# Redesigning a minibinder for the fission yeast protein C757.05c

The target was C757.05c, a peptidase M20 domain-containing protein from Schizosaccharomyces pombe. Its binding site combined an acidic helix, bearing exposed threonine and isoleucine side chains, with a neighboring loop containing a proline and two lysines.

Target sequence: GPLNFGYLSWGQHSILEQDSVQLISHQSLLPAGDNLISLHKSLVEIESLGGNEVNVSDFLKSYLESKGLTVELQRVSSNPTVRDNVYAYLGSQRNTKVVLTSHIDTVNPFLPYYIEGDKIHGRGSCDAKSSVAAQIFAMLELMSEGKVQEGDLSLLFVVGEEIDGIGMKTVANKLNADWEVAIFGEPTENKLGVGHKGNFRFDVYAHGKACHSGYPQEGFSAIEFLLRQCVKLMDTDLPKSKLLGPSTINIGTIEGGAAANILAAEAKAEVFIRVAEDIETIRDIAEDLFDTEHSEIKVIQYSPPQYLDYDIPGMDTVVLAYATDIPYLSDRKMKIYLFGPGSIREAHGPNEYVTFSQLFEGLNGYKRMVMYNLR

Starting binder: DKVEIEVTYNGRTYEYYFETPEKAIRFIKYLLRRIAKRGAKEVTITVTSEDPEELERLAEEIKEALEKLGYKSVEITVEGNKVTITAKE

Structure prediction before any mutation:
């Protein structure tokens, strides 16, 4: 295999006493060995669009077992495809003080792996295979340094975060493992997330009675009703959070009607509220406006805002506008952190990337967070 | 003037932040109606404001709203820039 290289020098009988082992070669476009960059490359090159995660789960099982970890695959579903979460730990102690966790699915579409300058491109290179790779190497390095032992630390990698959340939901309901601290990986620019807003998504279906527009008294316009109710929603003062900022309302789509000379019998809107505080009351407001004789709501997504732990000295913090799988574990009595390489601004786009420095800083950040919480 | 409000009922505490007292009172009146409809026997509201006149006015409006909702024991405690209103049915 490749010789150790990198930051260390070697010299016989030098007055430099550093017994340094360094390692990474930029011929790394081909795997030269087993290191953070080669693991990240392997993960990104395995397509794992939401719903099609099995190949990355199988890779992780084999990889982690080769490192001496006990690995459980947790079946989430078999239809239309096998989808397995991956849970890994030392020895036989399934309950650990700390768990490092991230998701292994990516958004559409697949983007190929390539390196350009200091950037590593590919679908999932940032969100969230950067966190997956960094978390794995944090554990492996701490093991090799003798700083973690059985019962201290585990790894949990879940499917479906970007589409349905079913991976973490299945963990919450059926994995039956206990942790005191969970460290979730998402792109936070290697800063501690202090919290994130919740998501309240719903569709509104308005119903009217069609008639010739010249005789509107003979009918009821679904479009007019829906427009008026949407304006009332947009004019509602929703609460703000001192830490998370304002709740926001987006009427993402609106449609209806058959023709200009006919009152609309049907209309639909898709609404997305980013929730800063009190999702239950916000839902009550939406139901007051839309769950009526003339319309109904279909709830698509309903997850409360999250407030997180950020008590690690010397680490910068950030407020996050996006939601995570964290709410599925929020009822447990444990500390919850959010931290990971790269920026969400690039993560779901056509030019997704993470930089080499962000990956290594992320690795060091995870090691620091684990050691802080092990005391 | 910014207003911070904390509301506790049915074993849960909610924290809110508003840019103006007008926005705060509109929301809190709606919330109190919902809390009452949900059958809460006790509600505690803590208001924090840098303006003492606003703090007094908000406390009185909240007290009046609670009394209209049928809460019979409404006590106000003042401590610095903070007012706590406790209502019991």
């Amino acid at each position: 295999g490749p010789l150790n290289f990198g930051y260390l020098s070697w010299g016989q009988h030098s007055i430099l006493e550093q017994d340094s082992v360094q390692l990474i070669s930029h011929q790394s476009l081909l795997p030269a060995g087993d290191n953070l960059i080669s693991l990240h490359k392997s993960l990104v090159e395995i397509e794992s669009l939401g719903g099609n995660e099995v190949n990355v789960s199988d890779f992780l099982k084999s990889y982690l077992e080769s490192k001496g970890l006990t690995v459980e695959l947790q079946r989430v579903s078999s239809n239309p495809t096998v989808r397995d979460n991956v849970y890994a730990y030392l020895g036989s102690q399934r309950n650990t003080k700390v768990v490092l966790t991230s998701h292994i699915d990516t958004v559409n579409p697949f983007l190929p792996y390539y390196i350009e300058g200091d950037k590593i491109h590919g679908r999932g290179s940032c969100d969230a295979k950067s966190s997956v790779a960094a978390q794995i190497f944090a554990m492996l390095e701490l093991m090799s340094e003798g700083k973690v032992q059985e019962g201290d630390l585990s790894l949990l990698f879940v499917v479906g975060e970007e589409i349905d959340g079913i991976g973490m939901k299945t963990v919450a309901n059926k994995l039956n493992a206990d942790w005191e601290v969970a460290i979730f990986g998402e792109p936070t620019e290697n800063k501690l997330g202090v919290g994130h807003k919740g998501n309240f998504r719903f569709d509104v279906y308005a119903h009217g009675k069609a008639c010739h527009s010249g005789y509107p008294q003979e009918g009821f316009s679904a479009i007019e009703f829906l427009l008026r109710q949407c304006v009332k929603l947009m004019d509602t003062d929703l609460p703000k959070s001192k830490l998370l900022g304002p709740s926001t309302i987006n009427i993402g789509t609106i449609e209806g009607g058959a023709a200009a000379n006919i009152l609309a019998a049907e209309a639909k809107a898709e609404v997305f509220i980013r929730v800063a505080e009190d999702i239950e009351t916000i839902r009550d407001i939406a139901e007051d406006l839309f769950d009526t004789e003339h319309s109904e709501i279909k709830v698509i997504q309903y997850s409360p805002p999250q407030y997180l732990d950020y008590d690690i000295p010397g680490m910068d913090t950030v407020v996050l506008a996006y939601a995570t799988d964290i709410p599925y574990l929020s009822d447990r009595k444990m500390k919850i952190y959010l931290f990971g390489p790269g920026s969400i601004r690039e993560a779901h786009g056509p030019n997704e990337y993470v930089t080499f420095s962000q990956l290594f800083e992320g690795l060091n950040g995870y090691k620091r967070m684990v050691m802080y919480n092990l005391r | 003037d910014k207003v911070e409000i904390e509301v506790t009922y049915n074993g849960r505490t909610y924290e809110y932040y508003f840019e103006t007292p007008e926005k705060a009172i509109r929301f809190i009146k709606y919330l109190l109606r919902r809390i009452a409809k949900r059958g809460a026997k006790e509600v505690t509201i803590t208001v924090t404001s840098e303006d003492p006149e606003e703090l007094e006015r908000l406390a009185e409006e909240i007290k009046e709203a609670l009394e209209k909702l049928g809460y019979k024991s409404v006590e106000i405690t003042v401590e610095g820039n903070k007012v706590t209103i406790t209502a019991k049915e």

The 89-residue binder met the target loop around P239 and K240 with its second strand, and target T281, D284, I285 and D288 with its first helix. Residues numbered above 200 belong to the target, and the rest to the binder.

All structures and outcomes were computed, and none was measured in a laboratory. Each trial was compared with the parent sequence, meaning the best design up to that point.

## Trial 1: Y30M/R34M

In the binder's first helix, Y30 lay against target T281 and I285 and hydrogen-bonded to D288 and the I285 backbone. R34 touched D284 and formed a salt bridge with D288. Modeling suggested that, upon Y30M/R34M, the binder lost affinity for the target. No reliable binding geometry emerged. Removing both partners of D288 may have been responsible.

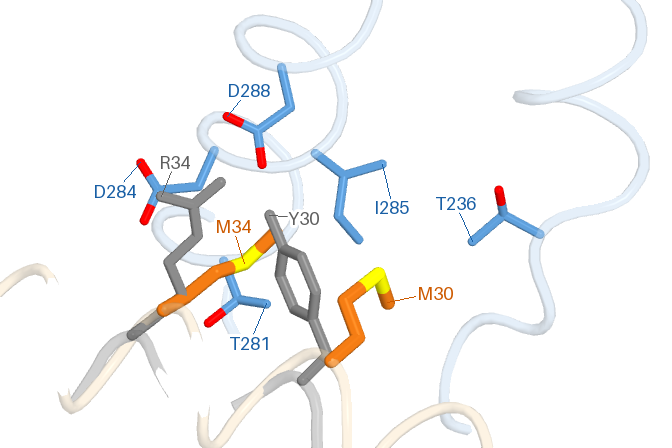
Y30M/R34M near target T281, D284, I285 and D288, with old side chains gray, new ones orange and target residues blue. These views use one predicted model apiece and draw its polar contacts as dashes; only those that persist from model to model count as bonds in the text.

## Trial 2: Y30M/I35L

Y30 again gave up its ring and hydroxyl, while I35, a helix residue without steady target contact, became leucine. Carrying Y30M/I35L, the predicted complex appeared about as stable as that of the parent sequence, which was kept. M30 still touched T281 and I285, and R34 reached I285. Nonpolar contact may have compensated for the missing hydrogen bonds.

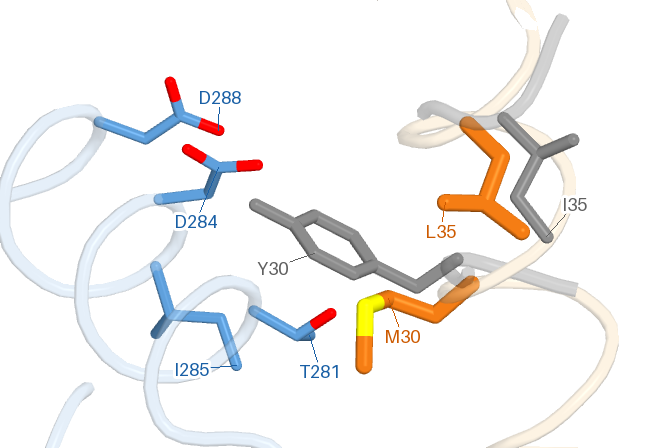
Y30M/I35L with target T281, D284, I285 and D288.

## Trial 3: E22R/Y30M

Here Y30M accompanied a charge reversal at E22, a first-helix residue with no lasting target contact. The pair was predicted to weaken the interaction slightly. M30 packed as in the previous trial and R22 found no partner, so the contacts offered no clear explanation.

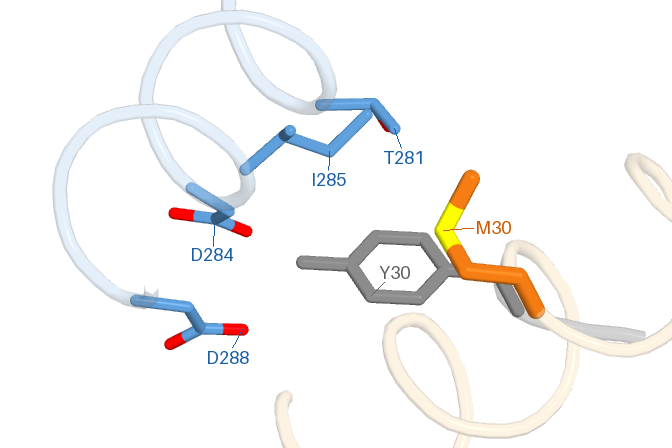
Y30M beside target T281, D284, I285 and D288.

## Trial 4: K23W/Y30M

Binder K23, in the first helix, rested against target D237. For K23W/Y30M, predicted binding was far lower, and the binder could not be placed with confidence. Since Y30M had been tolerated elsewhere, a bulky tryptophan beside the target loop was the likelier cause, although it was never tested alone.

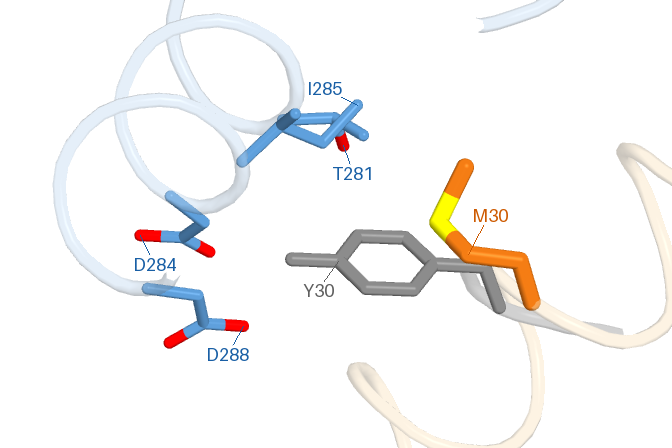
Y30M and target residues T281, D284, I285 and D288.

## Trial 5: E19D/Y30M

The binder's loop residue E19 formed a salt bridge with target K240. Modeling suggested that, upon E19D/Y30M, the binder roughly retained its affinity, and the parent sequence stayed. The shorter aspartate still reached K240, and M30 again covered T281 and I285. Charge seemed to matter more than length at position 19.

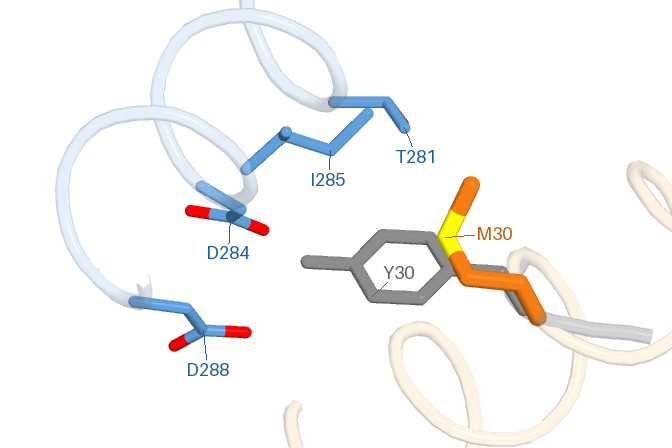
Y30M shown with target T281, D284, I285 and D288.

## Trial 6: K2E/R26W

K2, in a binder loop, had no steady partner, whereas R26 in the first helix formed a salt bridge with target D237. Carrying K2E/R26W, the modeled complex appeared far more stable, and this design became the parent sequence.

E2 paired with target K240, and W26 lay against T236 and I285. Binder F18 and F27 gained contacts with L238 and I285, respectively, while Y14 and E15 loosened their hold. Both charge complementarity and wider nonpolar burial plausibly helped, but their shares could not be separated.

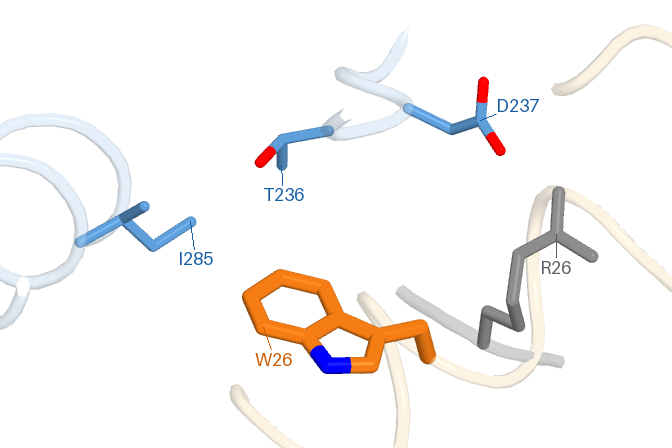
R26W with target T236, D237 and I285.

## Trial 7: E22R/Y30I

E22 still lacked a target partner, while Y30 now touched T281, D284 and I285 and hydrogen-bonded to that helix. E22R/Y30I was predicted to weaken the interaction and was dropped. I30 preserved the packing without the hydrogen bonds, and binder R38 lost its salt bridge to D284. Either change could have contributed.

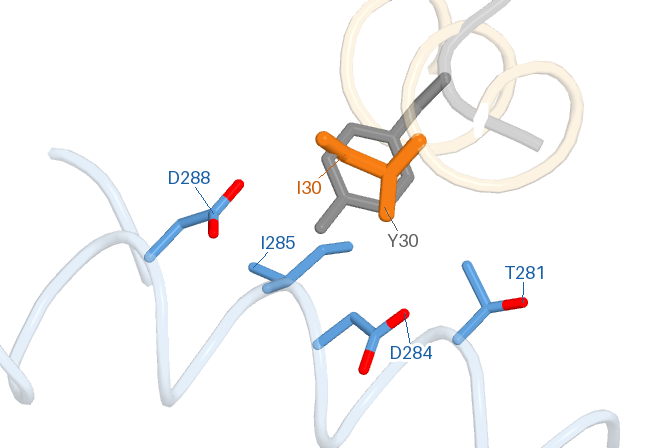
Y30I beside target T281, D284, I285 and D288.

## Trial 8: E2K/W26R/Y30I

This trial reverted E2, the partner of target K240, and W26, which covered T236 and I285, while again replacing Y30 against the target helix. For E2K/W26R/Y30I, computed binding was far lower, with no dependable arrangement of the complex. That fitted the earlier benefit of K2E/R26W, although Y30I may have added to the loss.

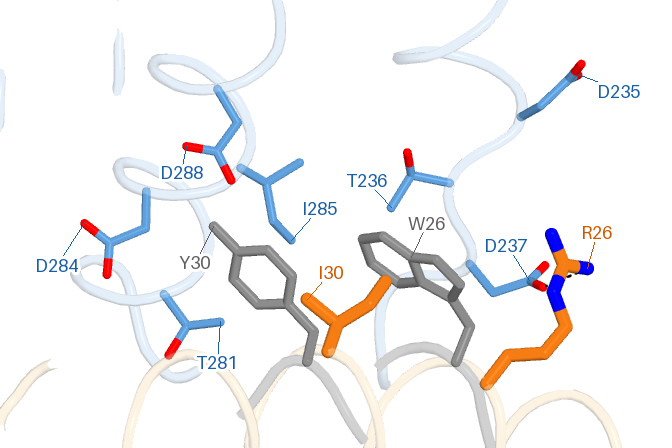
W26R/Y30I with target residues including T236, D237, T281, I285 and D288.

## Trial 9: A24S/W26Y/E54A

W26 touched target T236 and I285, whereas A24 in the binder's first helix and E54 in its second had no steady target contacts. Modeling suggested that, upon A24S/W26Y/E54A, the binder gained a little affinity, making this the parent sequence.

Y26 kept both contacts, so a smaller aromatic ring apparently sufficed. S24 and A54 stayed out of the interface, while F27 extended to target D278 and I282 and Y30 lost some contacts. No single change could be credited.

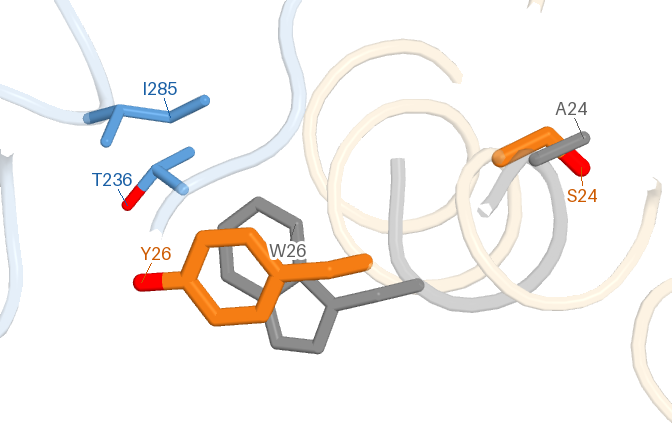
A24S/W26Y with target T236 and I285.

## Trial 10: E22R

E22, still without a stable target contact, was now changed alone. Carrying E22R, the predicted complex appeared less stable than that of the parent sequence. R22 did not engage the target either, but Y26 lost contact with T236 and I285, suggesting an indirect effect. Glutamate near a helix's start often stabilizes it, which might also explain the losses in trials 3 and 7.

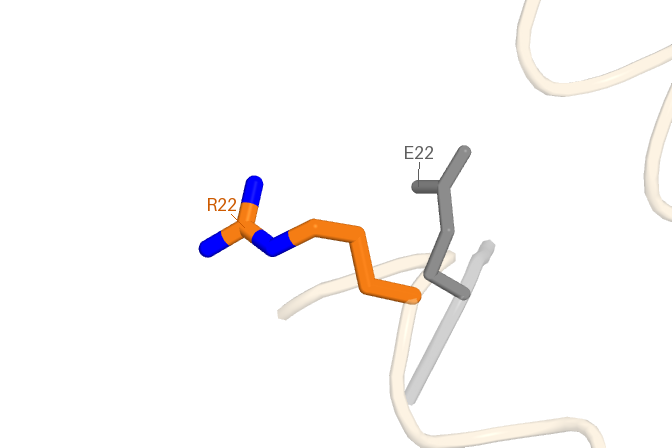
E22R, with no target residue close enough to be drawn.

## Trial 11: K29L/T86V

Neither K29 in the binder's first helix nor T86 in its fifth strand touched the target consistently. K29L/T86V was predicted to weaken the interaction greatly. The new side chains also made no steady target contact. Elsewhere, K23 and F27 lost contacts while F18 and E19 gained some, which did not account for so large a loss.

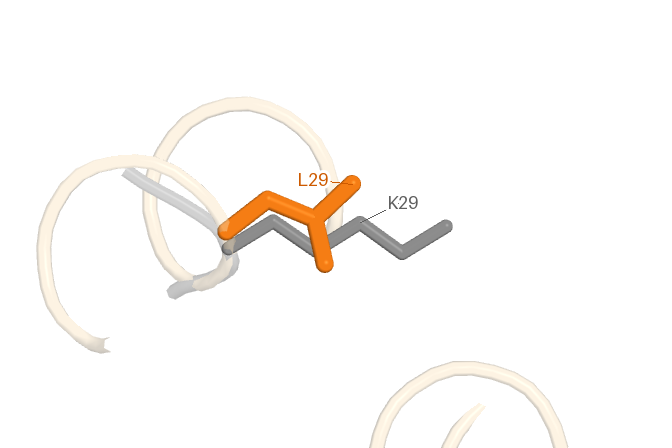
K29L, with no target residue near enough to show.

## Trial 12: F27L

Binder F27, in the first helix, spanned both parts of the site, touching L238 and P239 on one side and D278, T281, I282 and I285 on the other. For F27L, predicted binding was far lower, and no trustworthy placement was found. Leucine is also hydrophobic, so the size and flat shape of the ring probably mattered.

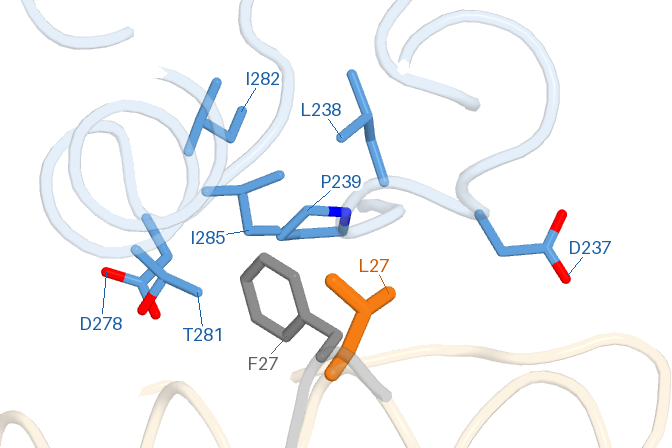
F27L among target D237, L238, P239, D278, T281, I282 and I285.

## Trial 13: E15T/Y30I

E15, on the binder's second strand, only grazed target E277. Y30 contacted D284, I285 and D288, hydrogen-bonding to the last. Modeling suggested that, upon E15T/Y30I, the binder gained affinity, and both changes were carried forward.

T15 made no steady contact, while I30 fitted against T281, D284, I285 and D288. Binder F18 and E19 gained contacts with D237. Removing a negative charge near E277 may have eased repulsion. Y30I had also appeared in two poorer designs, so any benefit from it was uncertain and may have depended on the accompanying changes.

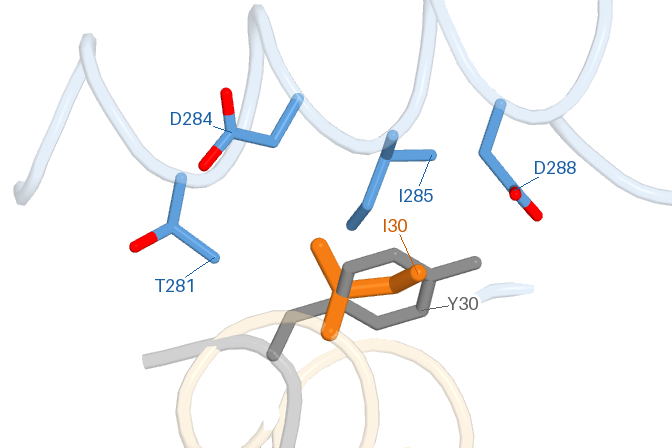
Y30I with target T281, D284, I285 and D288.

## Trial 14: T20H/R34T

The binder's loop residue T20 touched target D237 and hydrogen-bonded to it through the backbone. R34 contacted T281 and formed salt bridges with D278, E280 and D284. For T20H/R34T, predicted binding was about steady, and the parent sequence was retained.

H20 kept the D237 contacts, consistent with a bond that needs no particular side chain. T34 hydrogen-bonded to D284. The lost salt bridges apparently contributed little on balance, perhaps because water competes for exposed charges.

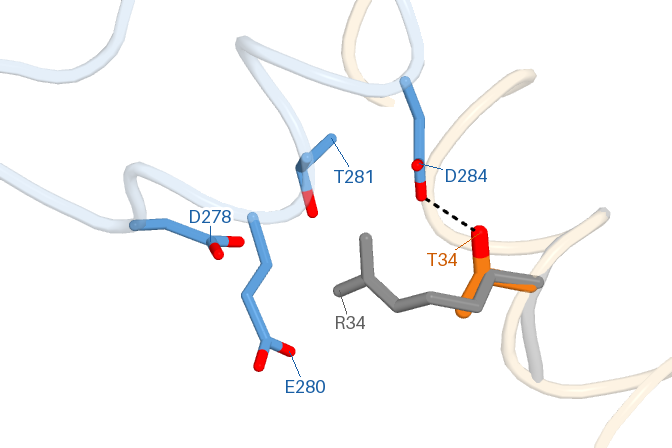
R34T with target D278, E280, T281 and D284.

## The resulting design

The best design came from trial 13. It carried K2E/E15T/A24S/R26Y/Y30I/E54A and was predicted to bind far better than the start, with a confidently modeled interface.

Final sequence: DEVEIEVTYNGRTYTYYFETPEKSIYFIKILLRRIAKRGAKEVTITVTSEDPEALERLAEEIKEALEKLGYKSVEITVEGNKVTITAKE

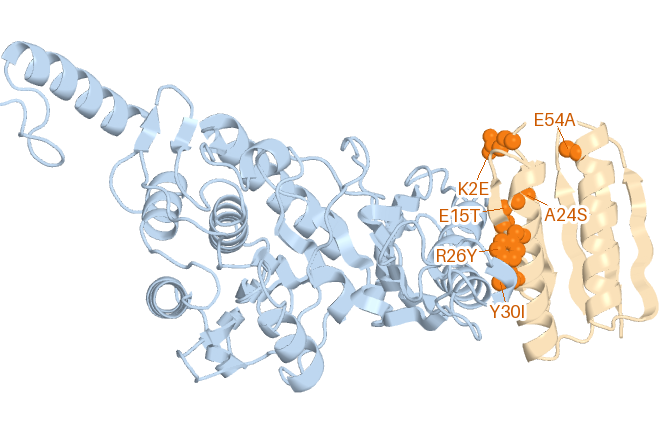
The whole final complex, with the target pale blue, the binder pale orange and side chains that differ from the start as orange spheres.

## What this target wants from a binder

The predictions favored a nonpolar helix face covering target P239, T281 and I285. Binder F27 had the clearest support, alongside an aromatic residue at position 26. Position 30 accepted tyrosine, methionine or isoleucine, depending on the other changes.

Around that center, the favored designs placed acidic residues at binder positions 2 and 19 beside target K240, paired the Y17 backbone with K240, and kept K23 against D237. R34 faced the acidic helix, although threonine was tolerated there together with T20H.

The predictions argued against F27L and E22R individually, and against Y30M/R34M, K23W/Y30M and K29L/T86V as pairs. Even positions with no steady target contact were not always safe to change.